The surface this binder covers is mostly a face of β-strands, bordered by loops and a helix, on a BON domain-containing protein from Rhizobium. Exposed hydrophobic side chains lie there among charged and polar ones.

Target sequence: MQDRPKEHGTSQQRPDAEIRQEIHERLDEDPLLDAGGIFISVIGGRVLIEGSVENDEAKHRAETHSRQVSGISGHDSNLCIRKPQ

Starting design, a minibinder of 92 residues: SRRARRRLERRVERYLRRHPQYADEAGRFFADFLADDDQVEFVEYIRRQYAAARAEGDRAEMENLRARLARLLRLHGADEQIVRIAFDAFLN

Predicted structure:
Amino acid sequence: MQDRPKEHGTSQQRPDAEIRQEIHERLDEDPLLDAGGIFISVIGGRVLIEGSVENDEAKHRAETHSRQVSGISGHDSNLCIRKPQ
Amino acid sequence: SRRARRRLERRVERYLRRHPQYADEAGRFFADFLADDDQVEFVEYIRRQYAAARAEGDRAEMENLRARLARLLRLHGADEQIVRIAFDAFLN
């Protein structure tokens, strides 16, 4: 059994679900990135990105978006490049 | 999606019926793991890629895909036994 501590008042740990949702929002808002093949897992603030993107630039953009979200305690990426057409 | 989640849940249930010694611990793990749509969609993505790799005889890609699945499971607290169950339930 595991309880998540939550501080009352002006300071509060970000729930993993909020971090994950913000990452998805940043990815979806980027017009230079097709986020349709990206999957996000967040546990205790640790982020793992999985799936595929169209090229190295898209990979870099996706990793940057996810790394810049506040409240993360770790970041890891297994994004692959989809094969060229 | 709810349909994909139920598919994966049934696969785990089928495995655990054949291996009741794991039913309590593994059952609890997978119920929690599959509650999040990102994990469900990732497992479905891996399953599709794994099937394609198997059809092409690409054993290196099959091993890579197993490793990626294991990494996510371990992030969620899976031990070696849970990882092996996931390989059987989701990829076979």

All structures and outcomes here are computed, with each effect read from a score of the predicted interface, and none has been confirmed by experiment.

In the starting model, the binder's loop residue D36 and helix 3 residue D38 pair with target R20. Further along helix 3, E41, F42 and Y45 gather around target F39. Helix 4 lays L72, L75 and H76 across the strands, while its R68 and R71 pair with target E50 and D76, respectively. Each variant is made from the best design so far, called the incumbent, and is compared with it.

Problem: What follows from changing R to H at position 68, in binder helix 4?

Solution: The mutation is predicted to be strongly deleterious. R68 forms a salt bridge with target E50 and a hydrogen bond to the backbone of target G51, whereas the variant cannot be placed on the target with confidence. Histidine, shorter and mostly uncharged, probably cannot sustain that pairing.

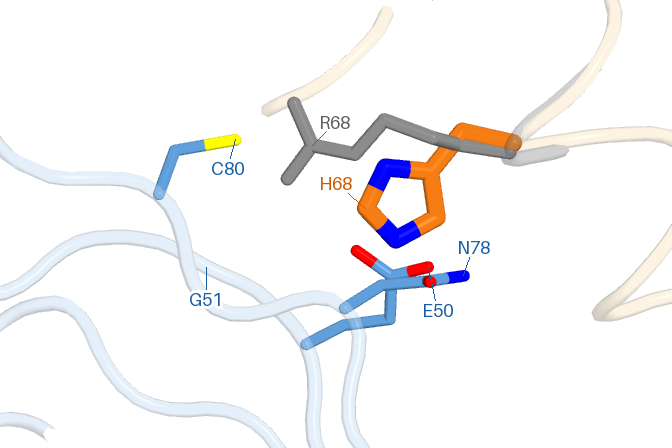
R to H at position 68, overlaid on the incumbent's pose, with the old side chain gray, the new one orange, and target E50, G51, N78 and C80 blue. The close-ups each come from a single predicted structure, whose polar contacts are dashed; some don't hold up in repeat predictions, and the text doesn't count them.

Problem: How does the binder fare with D to E at position 36, in a loop, plus V to I at position 83, in helix 5?

Solution: It is far superior by the score and becomes the incumbent. E36 retains the salt bridge to target R20, although neither it nor binder D38 now packs against that arginine. Position 83 has no stable target contact in either form. Glutamate's reach might ease the pairing, or isoleucine might improve the binder's own packing, but the two effects cannot be separated.

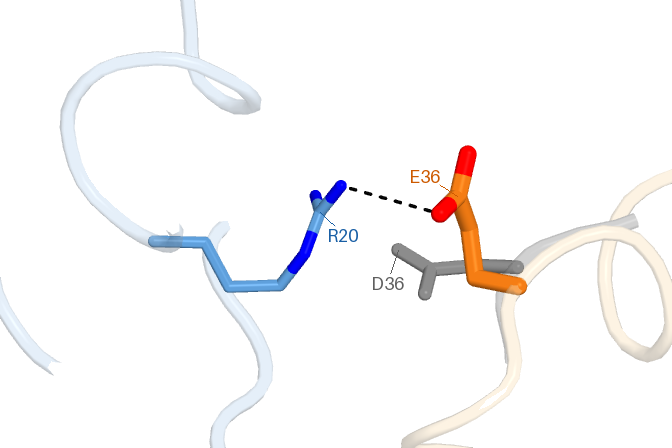
D to E at position 36, beside target R20.

Problem: What happens when helix 4 takes L to W at position 75 and H to Y at position 76?

Solution: The pair is inferior by the score. W75 keeps leucine's contacts with target S41, I43, R46 and L48, adds V42 and V47, and hydrogen bonds to target D76. However, binder R71 loses its salt bridge to D76, and binder Y76 lacks histidine's hydrogen bond to S41. The larger rings may disturb polar pairings even as they cover more surface.

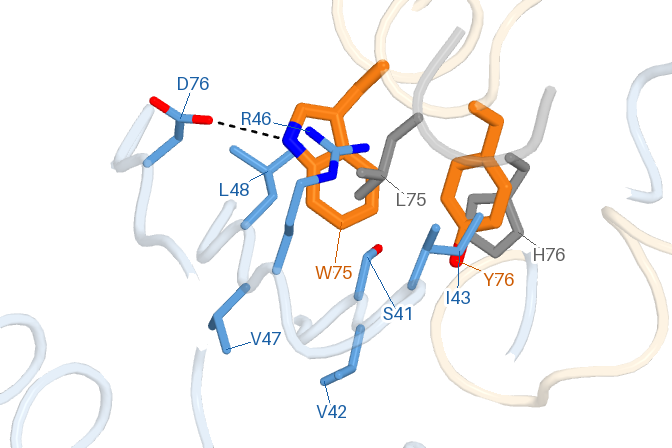
L to W at position 75 and H to Y at position 76, with target residues including S41, I43, L48 and D76.

Problem: What comes of Q to R at position 39 with E to D at position 41, both in helix 3?

Solution: A large deleterious effect is predicted. Binder Q39 grazes target I40 and S41, while R39 finds no lasting partner. D41 rests against target F39, as E41 does. These small contact changes do not explain the loss, though aspartate is generally a poorer helix former than glutamate.

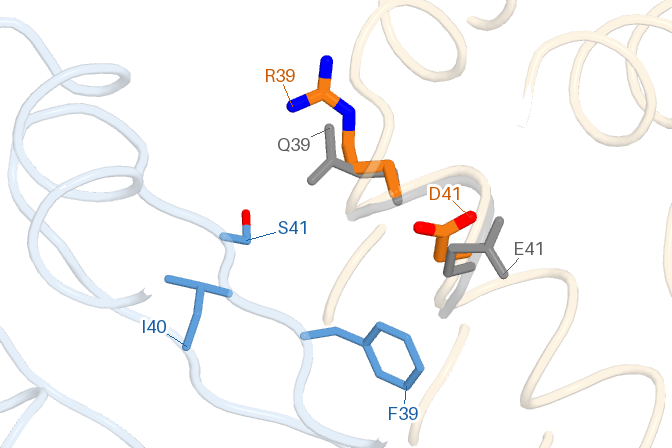
Q to R at position 39 and E to D at position 41, near target F39, I40 and S41.

Problem: How does a variant with E to Y at position 36 and F to H at position 42 compare?

Solution: By the score it is far inferior. In the incumbent, E36 pairs with target R20 and F42 lies against target F39 and E50; the variant has no reliable docked arrangement. It gives up a charge in the loop and a nonpolar ring in helix 3, and either could be responsible.

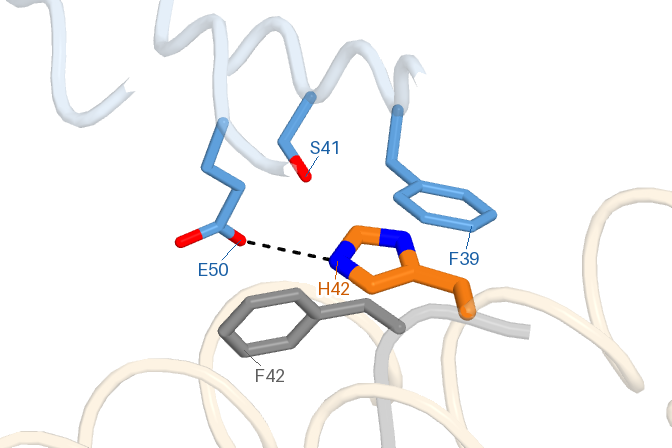
F to H at position 42, with target F39, S41 and E50.

Problem: What is the effect of E to G at position 41 alone?

Solution: This mutation is predicted to be beneficial and is carried forward. E41 leans on target F39, which glycine hardly reaches, and binder Y45 gains a contact with target S52. Since glycine usually destabilizes helices, the gain plausibly comes from removing an acid that is poorly suited to lying beside an aromatic ring.

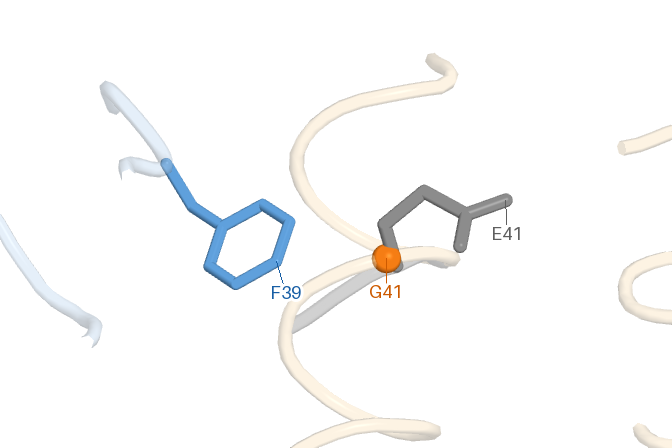
E to G at position 41, next to target F39.

Problem: Where does Q to L at position 39 leave the design?

Solution: It is about level by the score, so the incumbent stays. Binder Q39 now hydrogen bonds to target S41, which leucine only brushes. Binder L72 also loses touch with target L48, and binder L75 with target I43. The hydrogen bond appears dispensable.

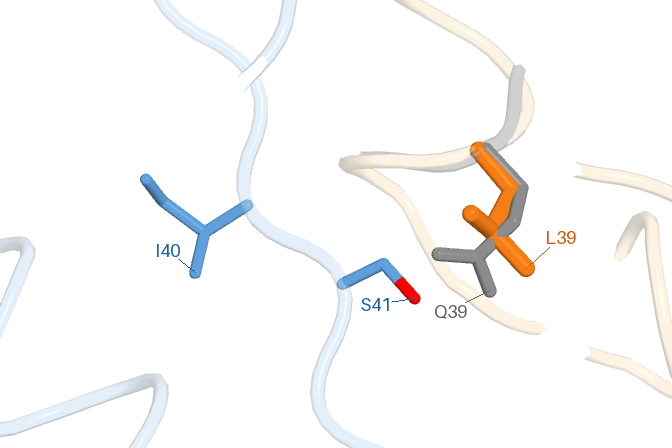
Q to L at position 39, with target I40 and S41.

Problem: What results from E to D at position 36 combined with G to V at position 41?

Solution: The combination is predicted to be highly deleterious. The incumbent has E36 paired with target R20 and G41 just reaching target F39, but the variant's placement is too uncertain to assign contacts. The shorter acid may pair less comfortably, or β-branched valine may strain helix 3.

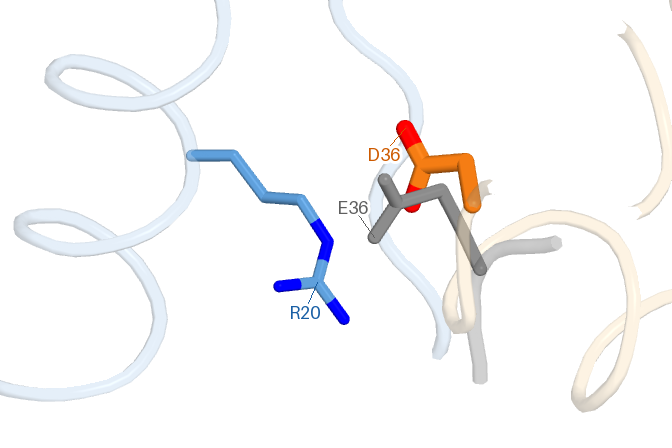
E to D at position 36, alongside target R20.

Problem: How does helix 3 respond to F to M at position 42?

Solution: The variant is far inferior by the score. M42 keeps the contacts with target F39 and E50 and adds I40 and S41. Elsewhere, binder Y45 comes off target F39, and binder R71 stops packing against target L48 and D76. A rigid ring may organize the surrounding interface in a way that a flexible chain cannot.

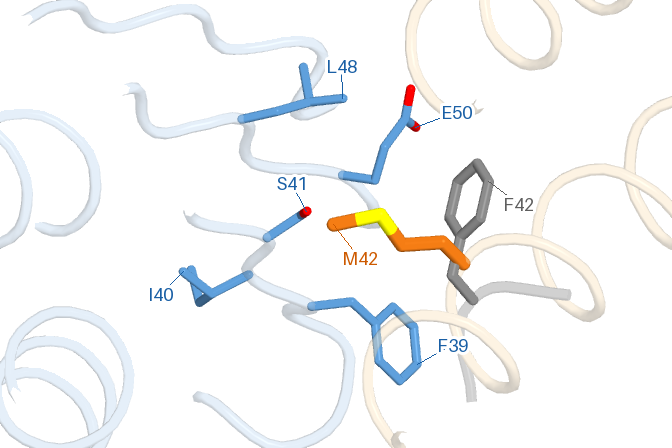
F to M at position 42, among target F39, I40, S41, L48 and E50.

Problem: What do Y to S at position 45, in helix 3, and L to F at position 72, in helix 4, do together?

Solution: They are predicted to be strongly deleterious. Y45 covers target F39, G51 and S52, of which serine retains only F39. F72 meets target S41 and E50 in place of L48, and binder R71 also leaves L48. Lost coverage at one site and crowding at the other are both plausible causes.

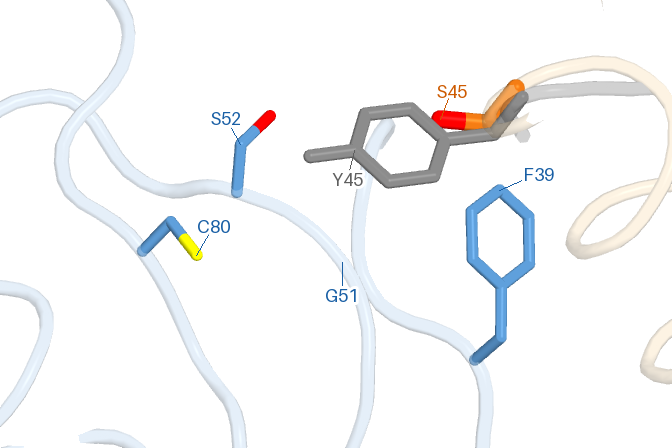
Y to S at position 45, with target F39, G51, S52 and C80.

Problem: What does A to E at position 60, in helix 4, do?

Solution: The prediction is neutral, and the mutation is not kept. Neither residue makes a persistent contact with the target, so the added charge probably just faces solvent.

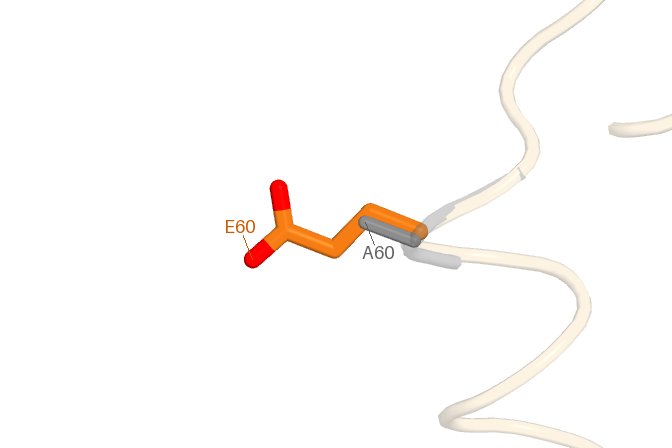
A to E at position 60, with no target residue near enough to draw.

Problem: How does R to L at position 71, in the same helix, turn out?

Solution: The score barely distinguishes it from the incumbent, which remains. R71 lies on target L48, forms a salt bridge with D76 and hydrogen bonds to N78; leucine keeps only the L48 contact. The polar links may add little once the cost of shedding water is paid.

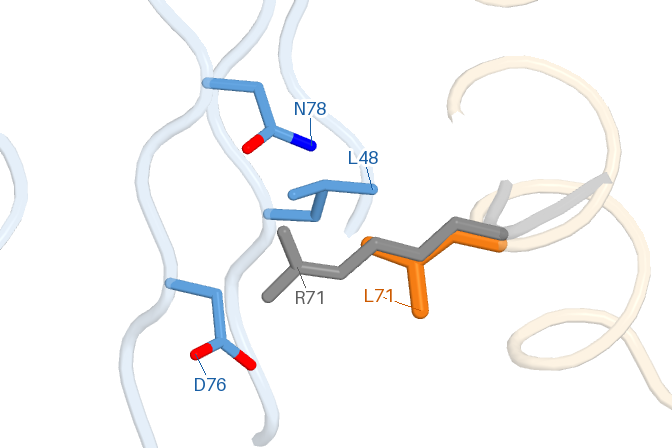
R to L at position 71, facing target L48, D76 and N78.

Problem: What is the outcome of F to L at position 42?

Solution: Leucine is inferior by the score. It touches target F39 and E50 just as phenylalanine does, while binder R71 loses target L48 and binder L75 gains target S41. Hydrophobicity alone seems insufficient here, perhaps because a flat ring fits better against the target's aromatic side chain.

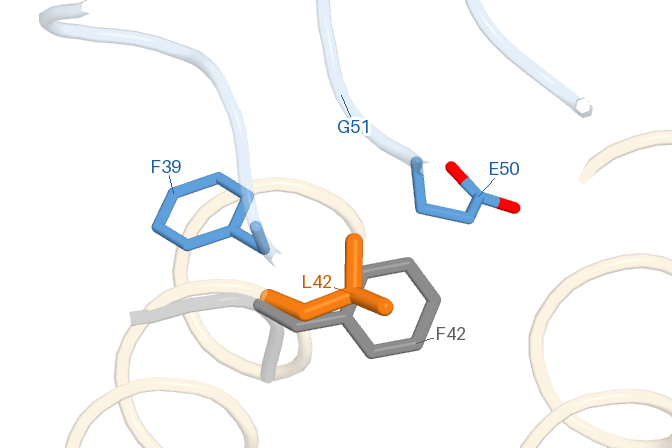
F to L at position 42, with target F39, E50 and G51.

Problem: And what of F to R at position 42?

Solution: Arginine is predicted to be severely deleterious. The packing of F42 against target F39 and E50 gives way to a model with no dependable binding orientation. Although arginine could in principle pair with E50, burying its charge where the ring sits is probably too costly.

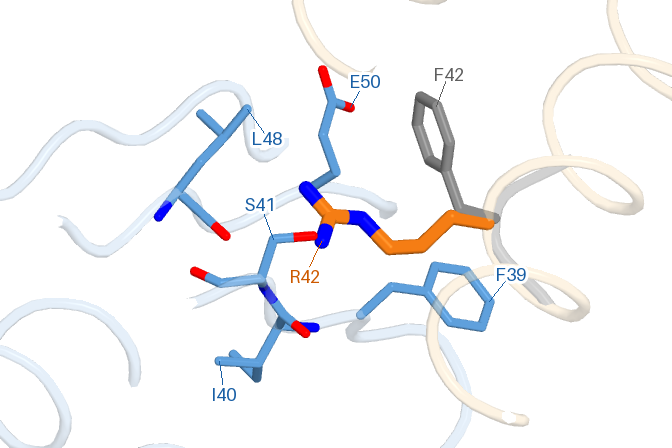
F to R at position 42, overlaid on the incumbent's pose, with target F39, I40, S41, L48 and E50.

Problem: How does the design respond to L to V at position 72?

Solution: The variant is superior by the score and takes over as incumbent. L72 presses on target L48, whereas valine only skims S41, L48 and E50. Binder R68 regains its hydrogen bond to the backbone of target G51. A smaller hydrophobic residue may let helix 4 settle more comfortably onto the strands.

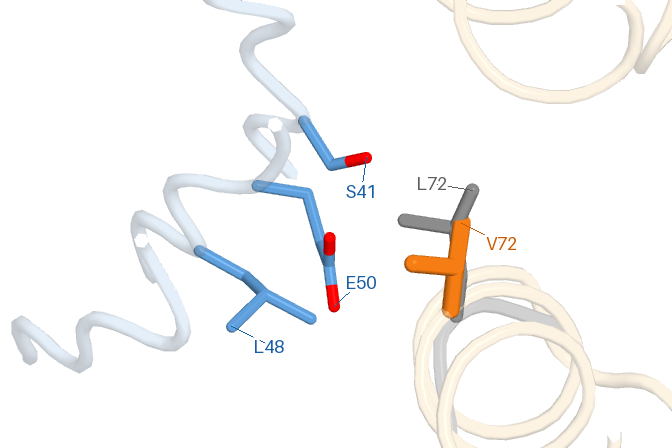
L to V at position 72, near target S41, L48 and E50.

Problem: What happens with G to M at position 41?

Solution: It is predicted to be neutral, and glycine stays. Methionine restores packing against target F39, while binder D38 loses its own contact there. Because a long uncharged chain is tolerated, glutamate's drawback at this position seems more likely to be charge than size.

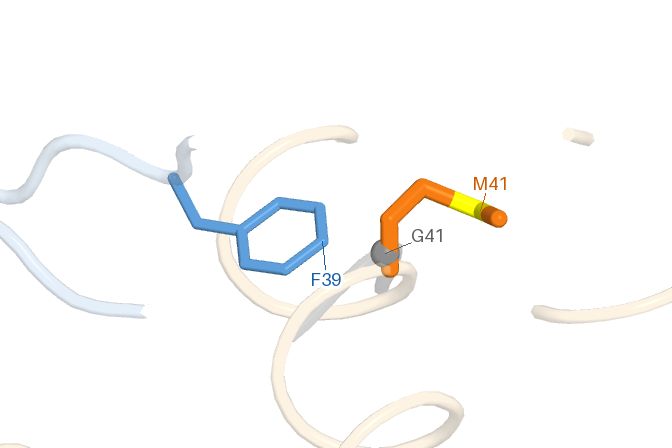
G to M at position 41, beside target F39.

Problem: What follows from E to Q at position 36, in the binder's loop?

Solution: The two designs are comparable by the score, so E36 is retained. Glutamine gives up the salt bridge and scarcely meets target R20, and binder R68 loses its bond to target G51. A charge at position 36 thus appears unnecessary, and the salt bridge is unlikely to explain the earlier gain with E36 and I83.

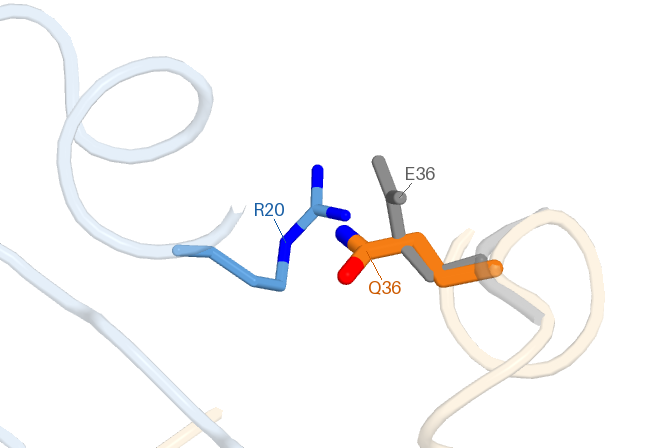
E to Q at position 36, with target R20.

Problem: How does Y to L at position 45 fare?

Solution: The mutation is predicted to be deleterious. Leucine holds on to target F39 and G51 but misses S52, and the bond from binder R68 to target G51 disappears. That bond is also absent in the neutral Q36 variant, so the loss of tyrosine's broad ring is the likelier cause.

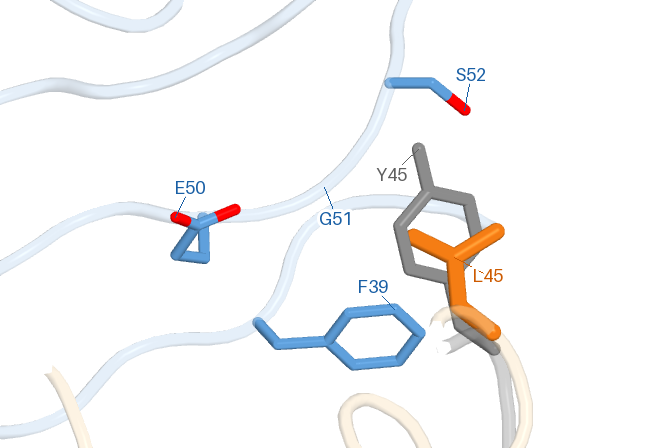
Y to L at position 45, with target F39, E50, G51 and S52.

Problem: What is the result of H to F at position 76, in helix 4?

Solution: A neutral effect is predicted, leaving the incumbent in place. Phenylalanine sits against target S41 and I43 like histidine, without the hydrogen bond to S41. Binder L75 gains contact with S41, and binder R68 loses its bond to target G51. A ring that fills this space appears to be enough.

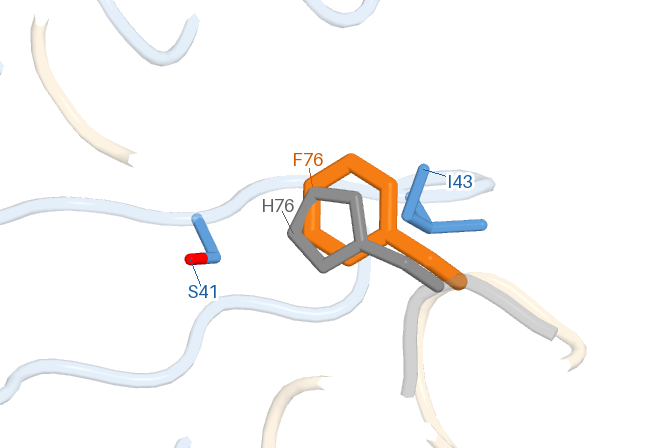
H to F at position 76, against target S41 and I43.

The best design overall carries D to E at position 36, E to G at position 41, L to V at position 72 and V to I at position 83. It is far superior to the start by the score, and its interface is predicted with confidence.

Final sequence: SRRARRRLERRVERYLRRHPQYADEAGRFFADFLAEDDQVGFVEYIRRQYAAARAEGDRAEMENLRARLARVLRLHGADEQIIRIAFDAFLN

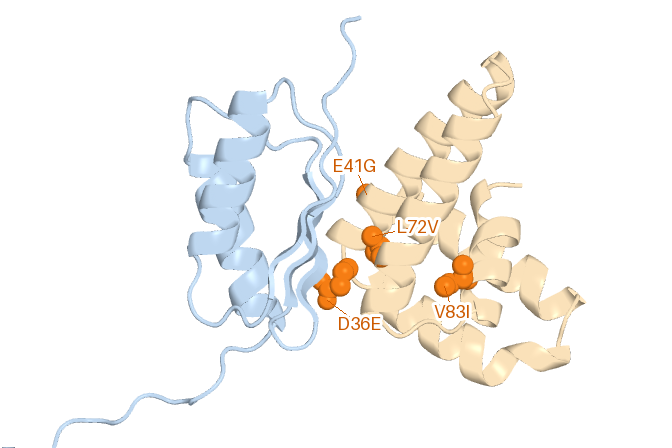
The whole final complex, with the target pale blue, the binder pale orange, and side chains that differ from the start as orange spheres.

Against this target, the predictions favor aromatic rings at binder positions 42 and 45, around target F39, and an arginine at 68 to pair with target E50. Binder D38 engages target R20, H24 and the I40 backbone, and binder L75 covers target I43, R46 and L48, though neither is mutated on its own. The predictions also favor an uncharged residue at 41, a small hydrophobic one at 72, and glutamate or glutamine at 36 in the presence of I83. Positions 39, 71 and 76 can each trade their polar bonds for a nonpolar side chain with little predicted change.

The substitutions to avoid are methionine, leucine or arginine at 42, leucine at 45, histidine at 68, and larger rings at 75 and 76 together. Added contacts alone do not bring a better predicted interface, and shortening a side chain next to the main contacts can.